# Antibody substitutions against a PqqD family protein

Target, a PqqD family protein from Hyphomicrobiales (possibly a single domain of it): MDSAARIRQANNQVSCDLDEETVILHLENSLYYGTDRVGACIWEALRRPARIDDICAAVMERFEVDEDRCRADVAKFLDRLRAAGLLDVIA

Starting antibody Fv, with heavy (HC) and light (LC) chains each numbered sequentially: VH: QVQLQESGPGLVKPSETLSLTCAVSGYSGNPIFLGGWIRQPPGKGLEWIGSILGRSITTYNPSLKSRVTISVDTSKNQFSLKLSSVTAADTAVYYCAGISLSSFSLKNWGQGTLVTVSS VL: QSVLTQPPSVSAAPGQKVTISCSGSSSLTDKDGVSWYQQLPGTAPKRLIYDNYLRSSGIPDRFSGSKSGTSATLGITGLQTGDEADYYCGTSDSSDNIVFGGGTKLEIK

The two are predicted to dock like this:
Amino acid sequence: MDSAARIRQANNQVSCDLDEETVILHLENSLYYGTDRVGACIWEALRRPARIDDICAAVMERFEVDEDRCRADVAKFLDRLRAAGLLDVIA
Amino acid sequence: QVQLQESGPGLVKPSETLSLTCAVSGYSGNPIFLGGWIRQPPGKGLEWIGSILGRSITTYNPSLKSRVTISVDTSKNQFSLKLSSVTAADTAVYYCAGISLSSFSLKNWGQGTLVTVSS
Amino acid sequence: QSVLTQPPSVSAAPGQKVTISCSGSSSLTDKDGVSWYQQLPGTAPKRLIYDNYLRSSGIPDRFSGSKSGTSATLGITGLQTGDEADYYCGTSDSSDNIVFGGGTKLEIK
């Protein structure tokens, strides 16, 4: 994913938080997606358009992780969200 | 408080198809969570069978791939496993489990159902 | 094809501490974090730990996870007889296949 791209939560979903975890319902396919604490942090950062750097900053504020590991983990989760149809990419 | 429950026949004849469904309780409407199937032969370890990661994204254990189908029917709210051409080696407790999209770990496990393959 | 290796058994007395190891290749253990599952006799597995270190909701802090290099470790302190179980580590490979270790039987004497 291009590091300059802005990304946000797709429109066709609803989500709620439970115990610092997030459950996401995709409204078109009716599948529920569960996340854990780090995924919930990333998902919250995507409520508004964000770049990967912004998302990593939010994660590193809450979790003890170095920048290179954080970027790898964020990129991996974003790819999974995109494959699930849960991301919008904005130019 | 997501609770999962496997259902299906406990006895299957050799060469036939093992067929199980997974149901979710604790939420209205019987939602379908992305998840996987795992089995455990008596006295042995856990073996992952396959997972549904999206409507058209399914991964299967390569050793079982030729015989396994995992599917979601959103009109019936059903998450299902089919394993064809079974032998006695397929006798196991079968579990469904929810997958965390972020950690890719198995968050919530069903109680399991024993399927015996016998004549 | 990827393998996670665990000792087949460990034992300790009530109140003591035990560790259970899980080792694999760097390509396996470096992509996703290691998770740990407890299987009490006659029951389904329950996730204890995910992402190497993080406890699932409701898991007491006497259960802990760590990772050094390609080896992950589950630590259990203040052992209770109810901790007697099989313990499995797990992770995902580069193709999103889930891989389990062979399991470790914890005996409390």

All structures and binding effects described here are computed, and none has been measured.

## Design 1

What happens on changing HC proline 31 to isoleucine?

Prediction: The design ranks far worse. HC Pro31 rests against target Tyr32, and with isoleucine the complex cannot be modelled reliably. Proline restricts the backbone, so its ring may help shape this part of CDR-H1.

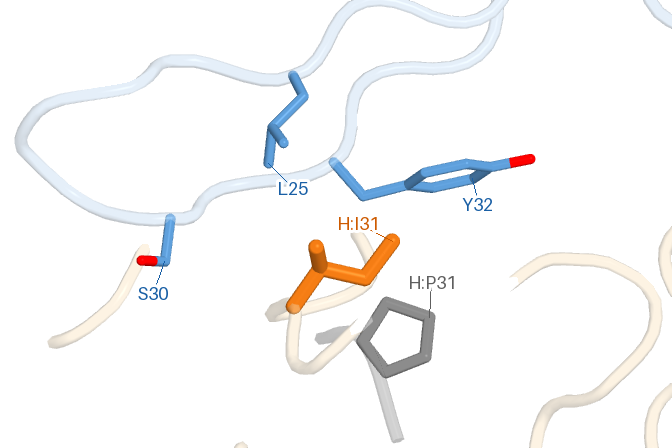
HC proline 31 (gray) to isoleucine (orange), with target Leu25, Ser30 and Tyr32 in blue. The close-ups each come from a single predicted structure, whose polar contacts are dashed; a bond that most other predictions lack is treated as absent in the text.

## Design 2

How does HC leucine 101 to phenylalanine affect binding?

Prediction: Predicted affinity decreases sharply. Like leucine, the ring touches target Tyr33, Phe77 and Arg80, and the backbone stays bonded to target Gly34. It also reaches target Leu81, but amid other shifts HC Leu34 loses its backbone hydrogen bond with target Tyr32. The extra bulk may displace the neighbouring loop.

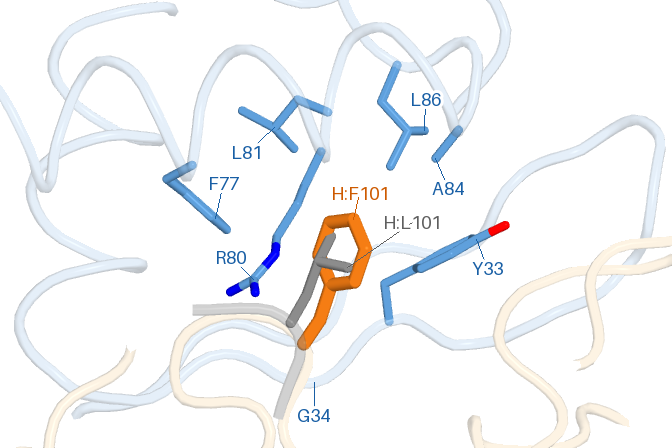
HC leucine 101 to phenylalanine, among target Tyr33, Gly34, Phe77, Arg80 and Leu81.

## Design 3

What does HC serine 100 to alanine do?

Prediction: The substitution is predicted to be very harmful. HC Ser100 hydrogen-bonds to target Asp36, whereas alanine yields no dependable binding arrangement. The two differ only by a hydroxyl, suggesting that the target's carboxylate needs this partner.

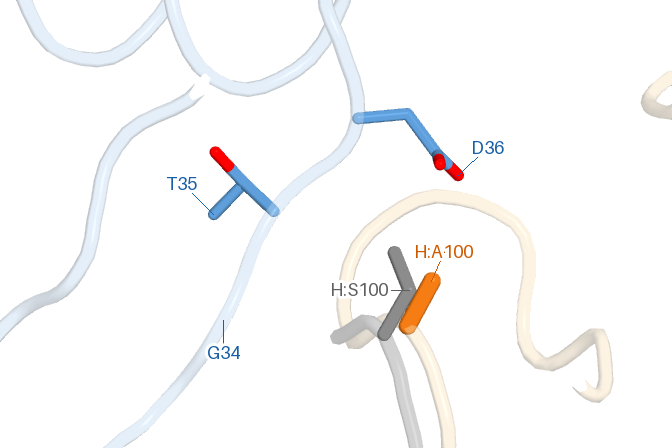
HC serine 100 to alanine, beside target Gly34, Thr35 and Asp36.

## Design 4

How does HC leucine 101 to isoleucine fare?

Prediction: It ranks worse. Contacts with target Tyr33, Gly34 and Arg80 survive, but the one with target Phe77 disappears, and gains elsewhere do not compensate. Isoleucine matches leucine in size but branches nearer the backbone. Together with the phenylalanine result, this suggests a hydrophobic site that is selective about shape.

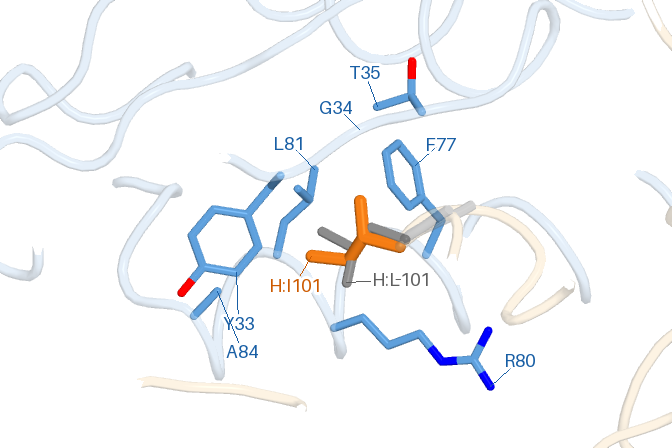
HC leucine 101 to isoleucine, among target Tyr33, Gly34, Phe77 and Arg80.

## Design 5

What follows from LC asparagine 52 to aspartate?

Prediction: Predicted affinity increases, and this becomes the working design. Asparagine only grazes target Arg69, while the similarly sized, negative aspartate forms a salt bridge with it. The LC Asp51 backbone also bonds to that arginine, and LC Lys31 no longer sits near the like charge of target Arg80. Better charge matching plausibly explains the gain.

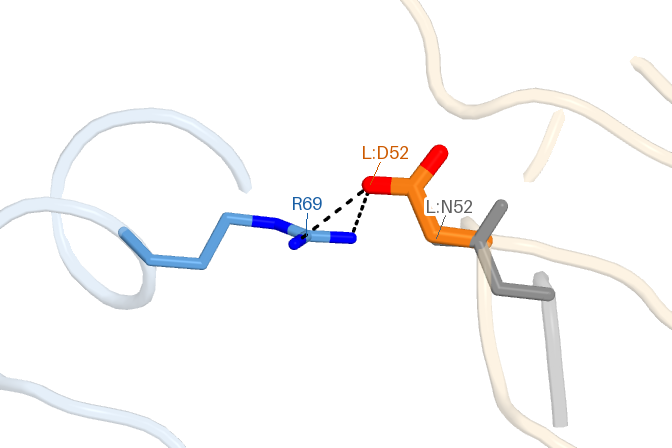
LC asparagine 52 to aspartate, beside target Arg69.

## Design 6

What is the effect of HC lysine 107 to proline?

Prediction: The result is expected to be a much weaker binder. HC Lys107 forms a salt bridge with target Glu21 and a hydrogen bond to the target Thr35 backbone. Proline has neither the charge nor the reach, and holds no lasting contact. It may also distort CDR-H3.

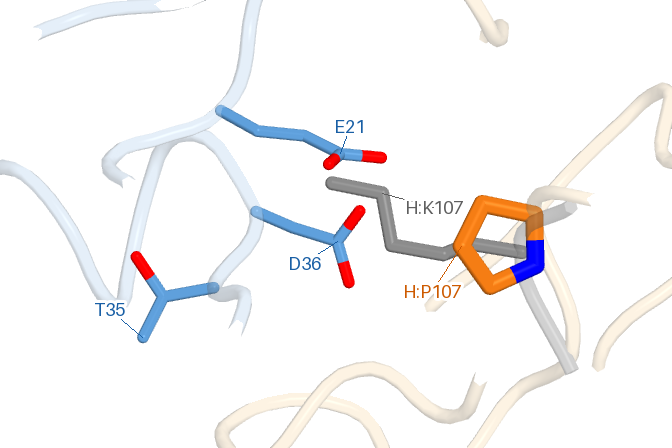
HC lysine 107 to proline, with target Glu21, Thr35 and Asp36.

## Design 7

How does LC tyrosine 50 to tryptophan compare with the working design?

Prediction: It ranks far worse. This framework tyrosine lies against target Asp36 and hydrogen-bonds to target Arg37. Tryptophan leaves the binding position uncertain, perhaps because its larger ring fits poorly and lacks the hydroxyl.

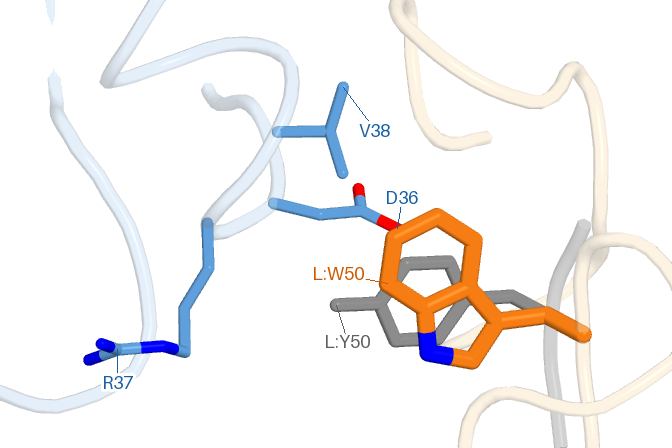
LC tyrosine 50 to tryptophan, near target Asp36, Arg37 and Val38.

## Design 8

What does HC arginine 55 to leucine bring?

Prediction: The substitution is predicted to be helpful and joins LC Asp52 in the working design. In CDR-H2, arginine only brushes target Leu31, whereas leucine settles against both it and target Asn29. LC Tyr50 also gains a hydrogen bond to the target Arg37 backbone. A nonpolar side chain probably suits the neighbouring leucine better than a charged one.

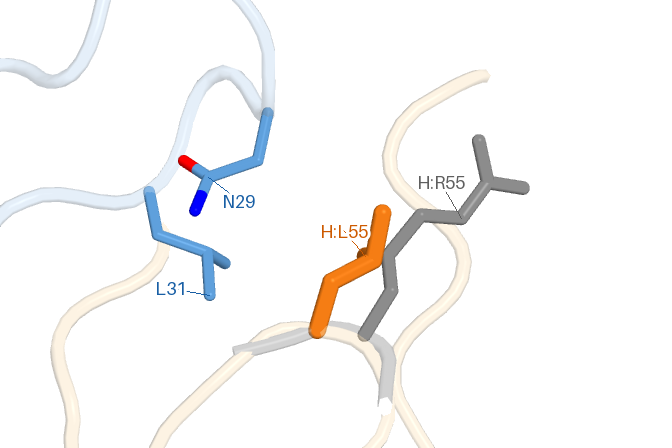
HC arginine 55 to leucine, beside target Asn29 and Leu31.

## Design 9

What happens with HC serine 102 to tyrosine?

Prediction: Predicted affinity decreases. Serine hydrogen-bonds to the target Asp36 backbone and touches target Phe77. Tyrosine gives up that bond but spreads across target Asp36, Val38, Gly39, Ile42 and Phe77, and its backbone bonds to target Arg80.

The light chain seems to pay for this bulk. LC Asp96 loses its salt bridge with target Arg80, and contacts with target Phe63 and Glu64 vanish. LC Asp51 gains a salt bridge with target Arg69 but approaches the like charge of target Asp73.

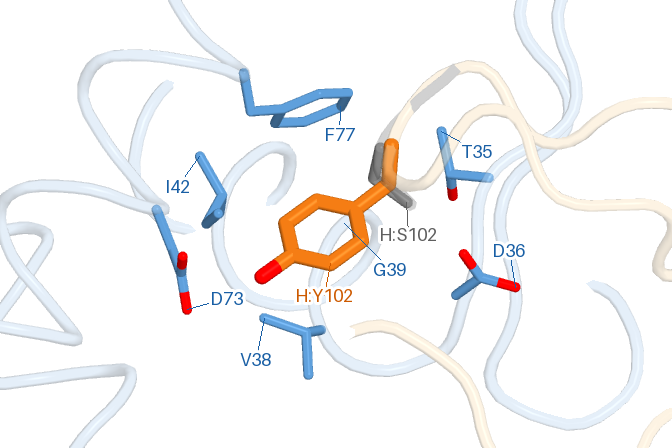
HC serine 102 to tyrosine, among target Asp36, Val38, Gly39, Ile42 and Phe77.

## Design 10

What comes of HC tyrosine 27 to lysine?

Prediction: The substitution is predicted to be harmless, though without benefit, and is not kept. Tyrosine touches target Leu18, while lysine finds no consistent partner. That contact apparently contributes little.

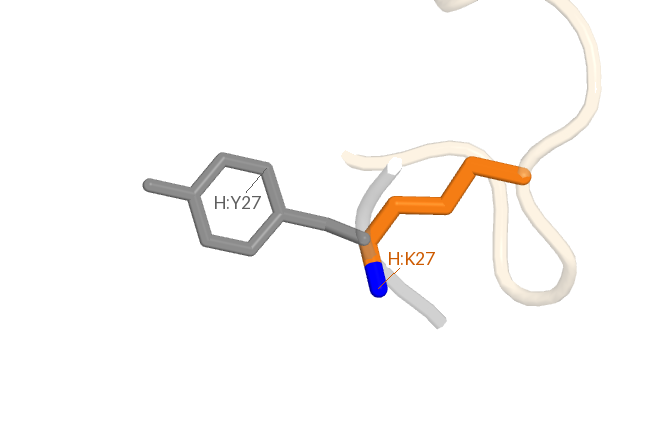
HC tyrosine 27 to lysine, with the old binder overlaid on the new pose and no target residue near enough to draw.

## Design 11

How does HC serine 100 to histidine perform?

Prediction: A weaker binder is expected. Histidine keeps the hydrogen bond to target Asp36, adds one to target Glu21, and presses against target Gly34 and Thr35. However, HC Lys107 and LC Tyr50 lose their bonds to the backbones of target Thr35 and Arg37, respectively. Considering alanine too, this position seems to need a hydrogen-bond donor small enough not to crowd its neighbours.

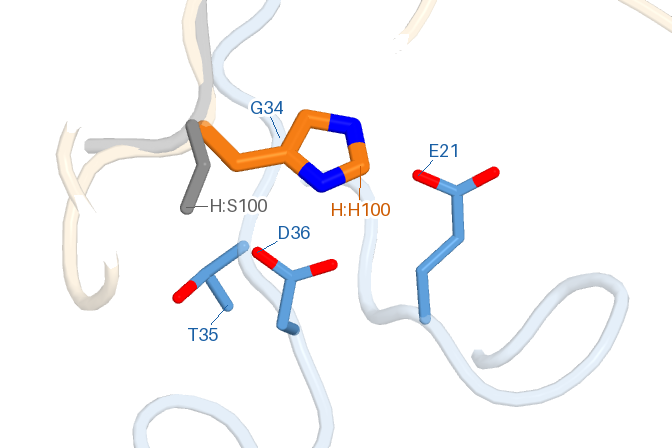
HC serine 100 to histidine, with target Glu21, Gly34, Thr35 and Asp36.

## Design 12

What is the result of HC isoleucine 99 to threonine?

Prediction: The design ranks far worse. Both residues make only glancing contact with target Gly34, so the contacts do not explain the drop. Isoleucine may support CDR-H3 from within, a role for which the smaller, polar threonine is less suited.

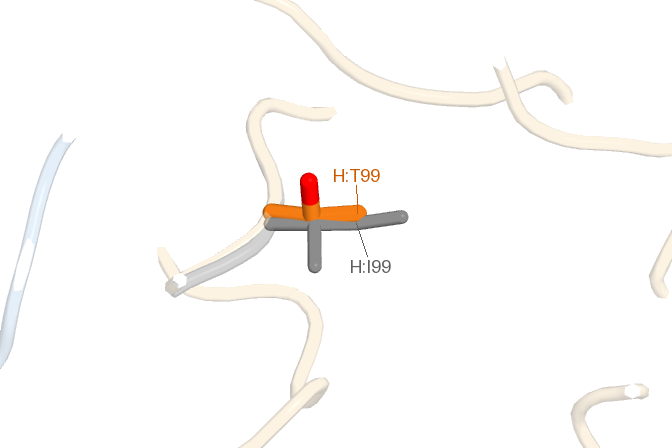
HC isoleucine 99 to threonine, with no target residue near enough to draw.

## Design 13

What happens on changing LC aspartate 52 back to asparagine?

Prediction: The ranking is essentially unchanged, and aspartate stays. The salt bridge with target Arg69 fades to a marginal contact, while the HC Ser102 backbone gains a hydrogen bond to target Arg80. That bond may compensate, or the salt bridge may matter less than design 5 suggests.

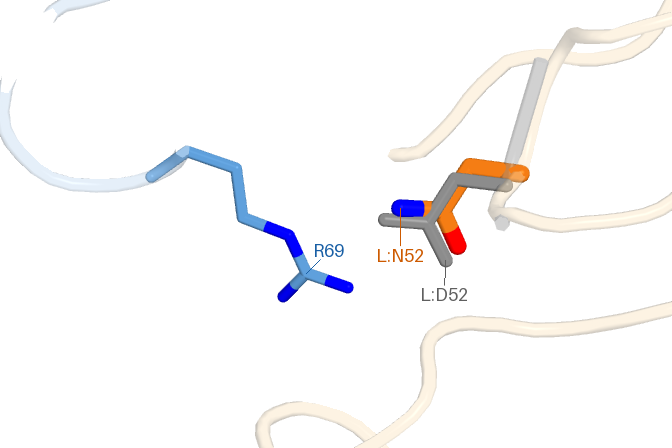
LC aspartate 52 to asparagine, beside target Arg69.

## Design 14

How does HC phenylalanine 104 to glutamate affect the design?

Prediction: Predicted affinity is about the same, so phenylalanine stays. Its ring lies against target Arg80. Glutamate keeps that contact and adds a salt bridge, and the HC Leu101 backbone also bonds to the arginine. These polar interactions seem roughly to replace what the ring provides.

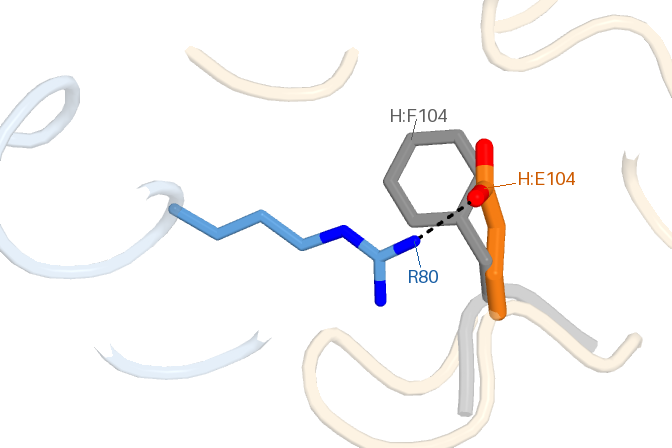
HC phenylalanine 104 to glutamate, beside target Arg80.

## Design 15

What does HC isoleucine 99 to glycine do?

Prediction: Predicted affinity decreases steeply. Although isoleucine scarcely reaches target Gly34, removing its side chain leaves no reliable model of the complex. As with threonine, the likely cause is lost hydrophobic support inside the antibody, here combined with a more flexible backbone.

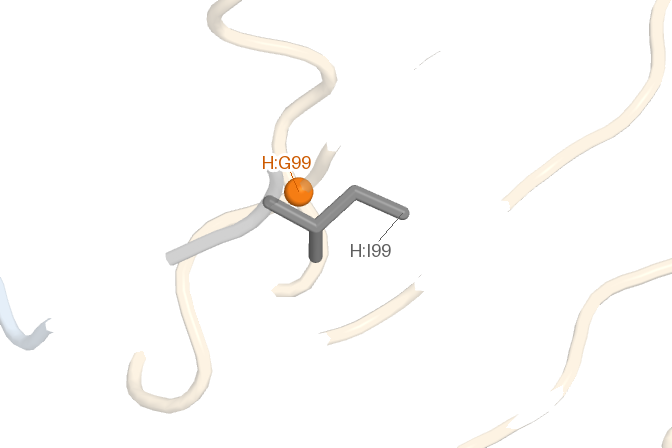
HC isoleucine 99 to glycine, with no target residue near enough to draw.

## Design 16

What follows from HC phenylalanine 33 to glycine?

Prediction: This is expected to be a stronger binder, and it becomes the working design. The ring's contacts with target Val23 and Tyr32 go, and CDR-H1 rearranges. HC Gly33 takes over backbone hydrogen bonding to target Tyr32 from HC Ile32, which also leaves target Leu31.

HC Val2 now touches target Tyr32, while HC Pro31 loses its packing there. HC Asn30 meets target Leu25 and bonds to the target Ser30 backbone. Glycine's small size and flexibility probably let the loop lie more comfortably along this target strand.

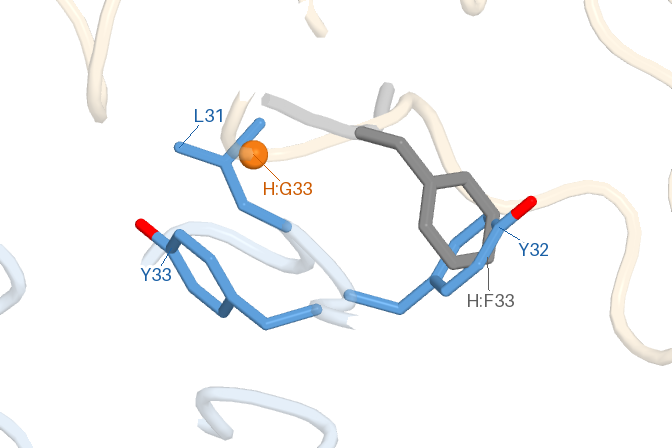
HC phenylalanine 33 to glycine, with target Leu31, Tyr32 and Tyr33 and the old binder overlaid on the new pose.

## Design 17

How does HC phenylalanine 104 to glutamine fare?

Prediction: It ranks worse. Glutamine still touches target Arg80, but despite gains elsewhere HC Leu101 loses contact with target Leu81. Since glutamate is tolerated in design 14, the arginine seems to favor either an aromatic face or a negative charge, and glutamine offers neither.

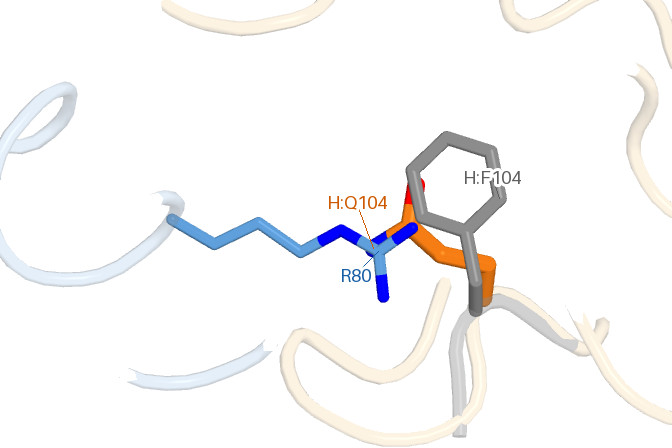
HC phenylalanine 104 to glutamine, beside target Arg80.

## Design 18

What is the effect of HC leucine 53 to threonine?

Prediction: The substitution is predicted to be harmful. Leucine rests on target Tyr33, while the shorter, polar threonine keeps no stable contact. HC Leu55 also parts from target Leu31, and HC Ile57 from target Ala83, suggesting that HC Leu53 positions the hydrophobic face of CDR-H2.

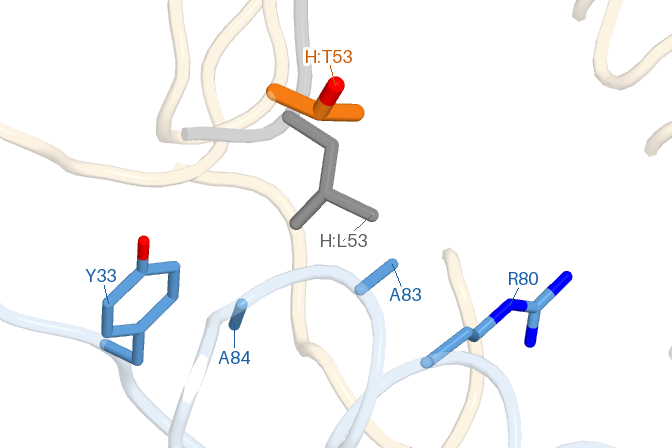
HC leucine 53 to threonine, near target Tyr33, Arg80, Ala83 and Ala84.

## The final design and what the target favors

Design 16 is the best overall. It carries LC asparagine 52 to aspartate, HC arginine 55 to leucine and HC phenylalanine 33 to glycine. It ranks far better than the start, and its interface is modelled with confidence.

Final sequence: VH: QVQLQESGPGLVKPSETLSLTCAVSGYSGNPIGLGGWIRQPPGKGLEWIGSILGLSITTYNPSLKSRVTISVDTSKNQFSLKLSSVTAADTAVYYCAGISLSSFSLKNWGQGTLVTVSS VL: QSVLTQPPSVSAAPGQKVTISCSGSSSLTDKDGVSWYQQLPGTAPKRLIYDDYLRSSGIPDRFSGSKSGTSATLGITGLQTGDEADYYCGTSDSSDNIVFGGGTKLEIK

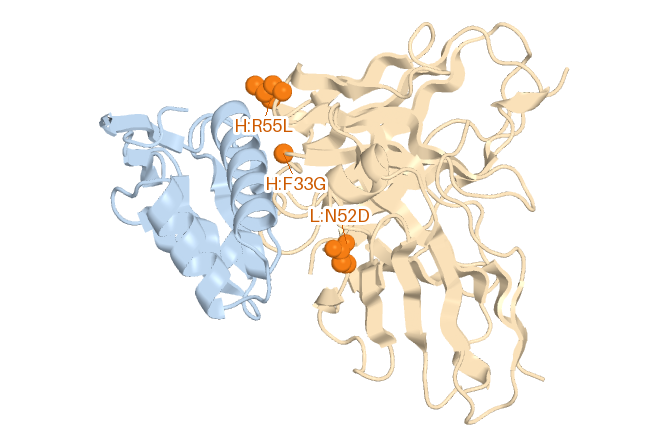
The final complex, with the target pale blue, the binder pale orange and the side chains that differ from the start as orange spheres.

Along the target strand containing Leu31 to Gly34, the predictions favor backbone pairing and well-fitted nonpolar side chains. Glycine at HC 33 pairs with target Tyr32, and proline is preferred to isoleucine at HC 31. Leucines at HC 53 and 55 cover target Tyr33 and Leu31, while HC Leu101 fits among target Tyr33, Phe77, Arg80 and Leu81.

Around target Asp36 they favor small hydroxyl-bearing serines at HC 100 and 102, with tyrosine at LC 50. Lysine at HC 107 complements target Glu21. Target Arg80 pairs with LC Asp32 and Asp96 and accepts phenylalanine or glutamate at HC 104. Aspartate at LC 52 suits target Arg69, though its advantage is uncertain.

The predictions argue against extra bulk at HC 100 to 102 or LC 50, even where it adds contacts. They also disfavor removing the HC Ser100 hydroxyl, reshaping HC Leu101, placing glutamine at HC 104 or proline at HC 107, and shrinking HC Leu53 or HC Ile99, the latter despite its minimal contact with the target.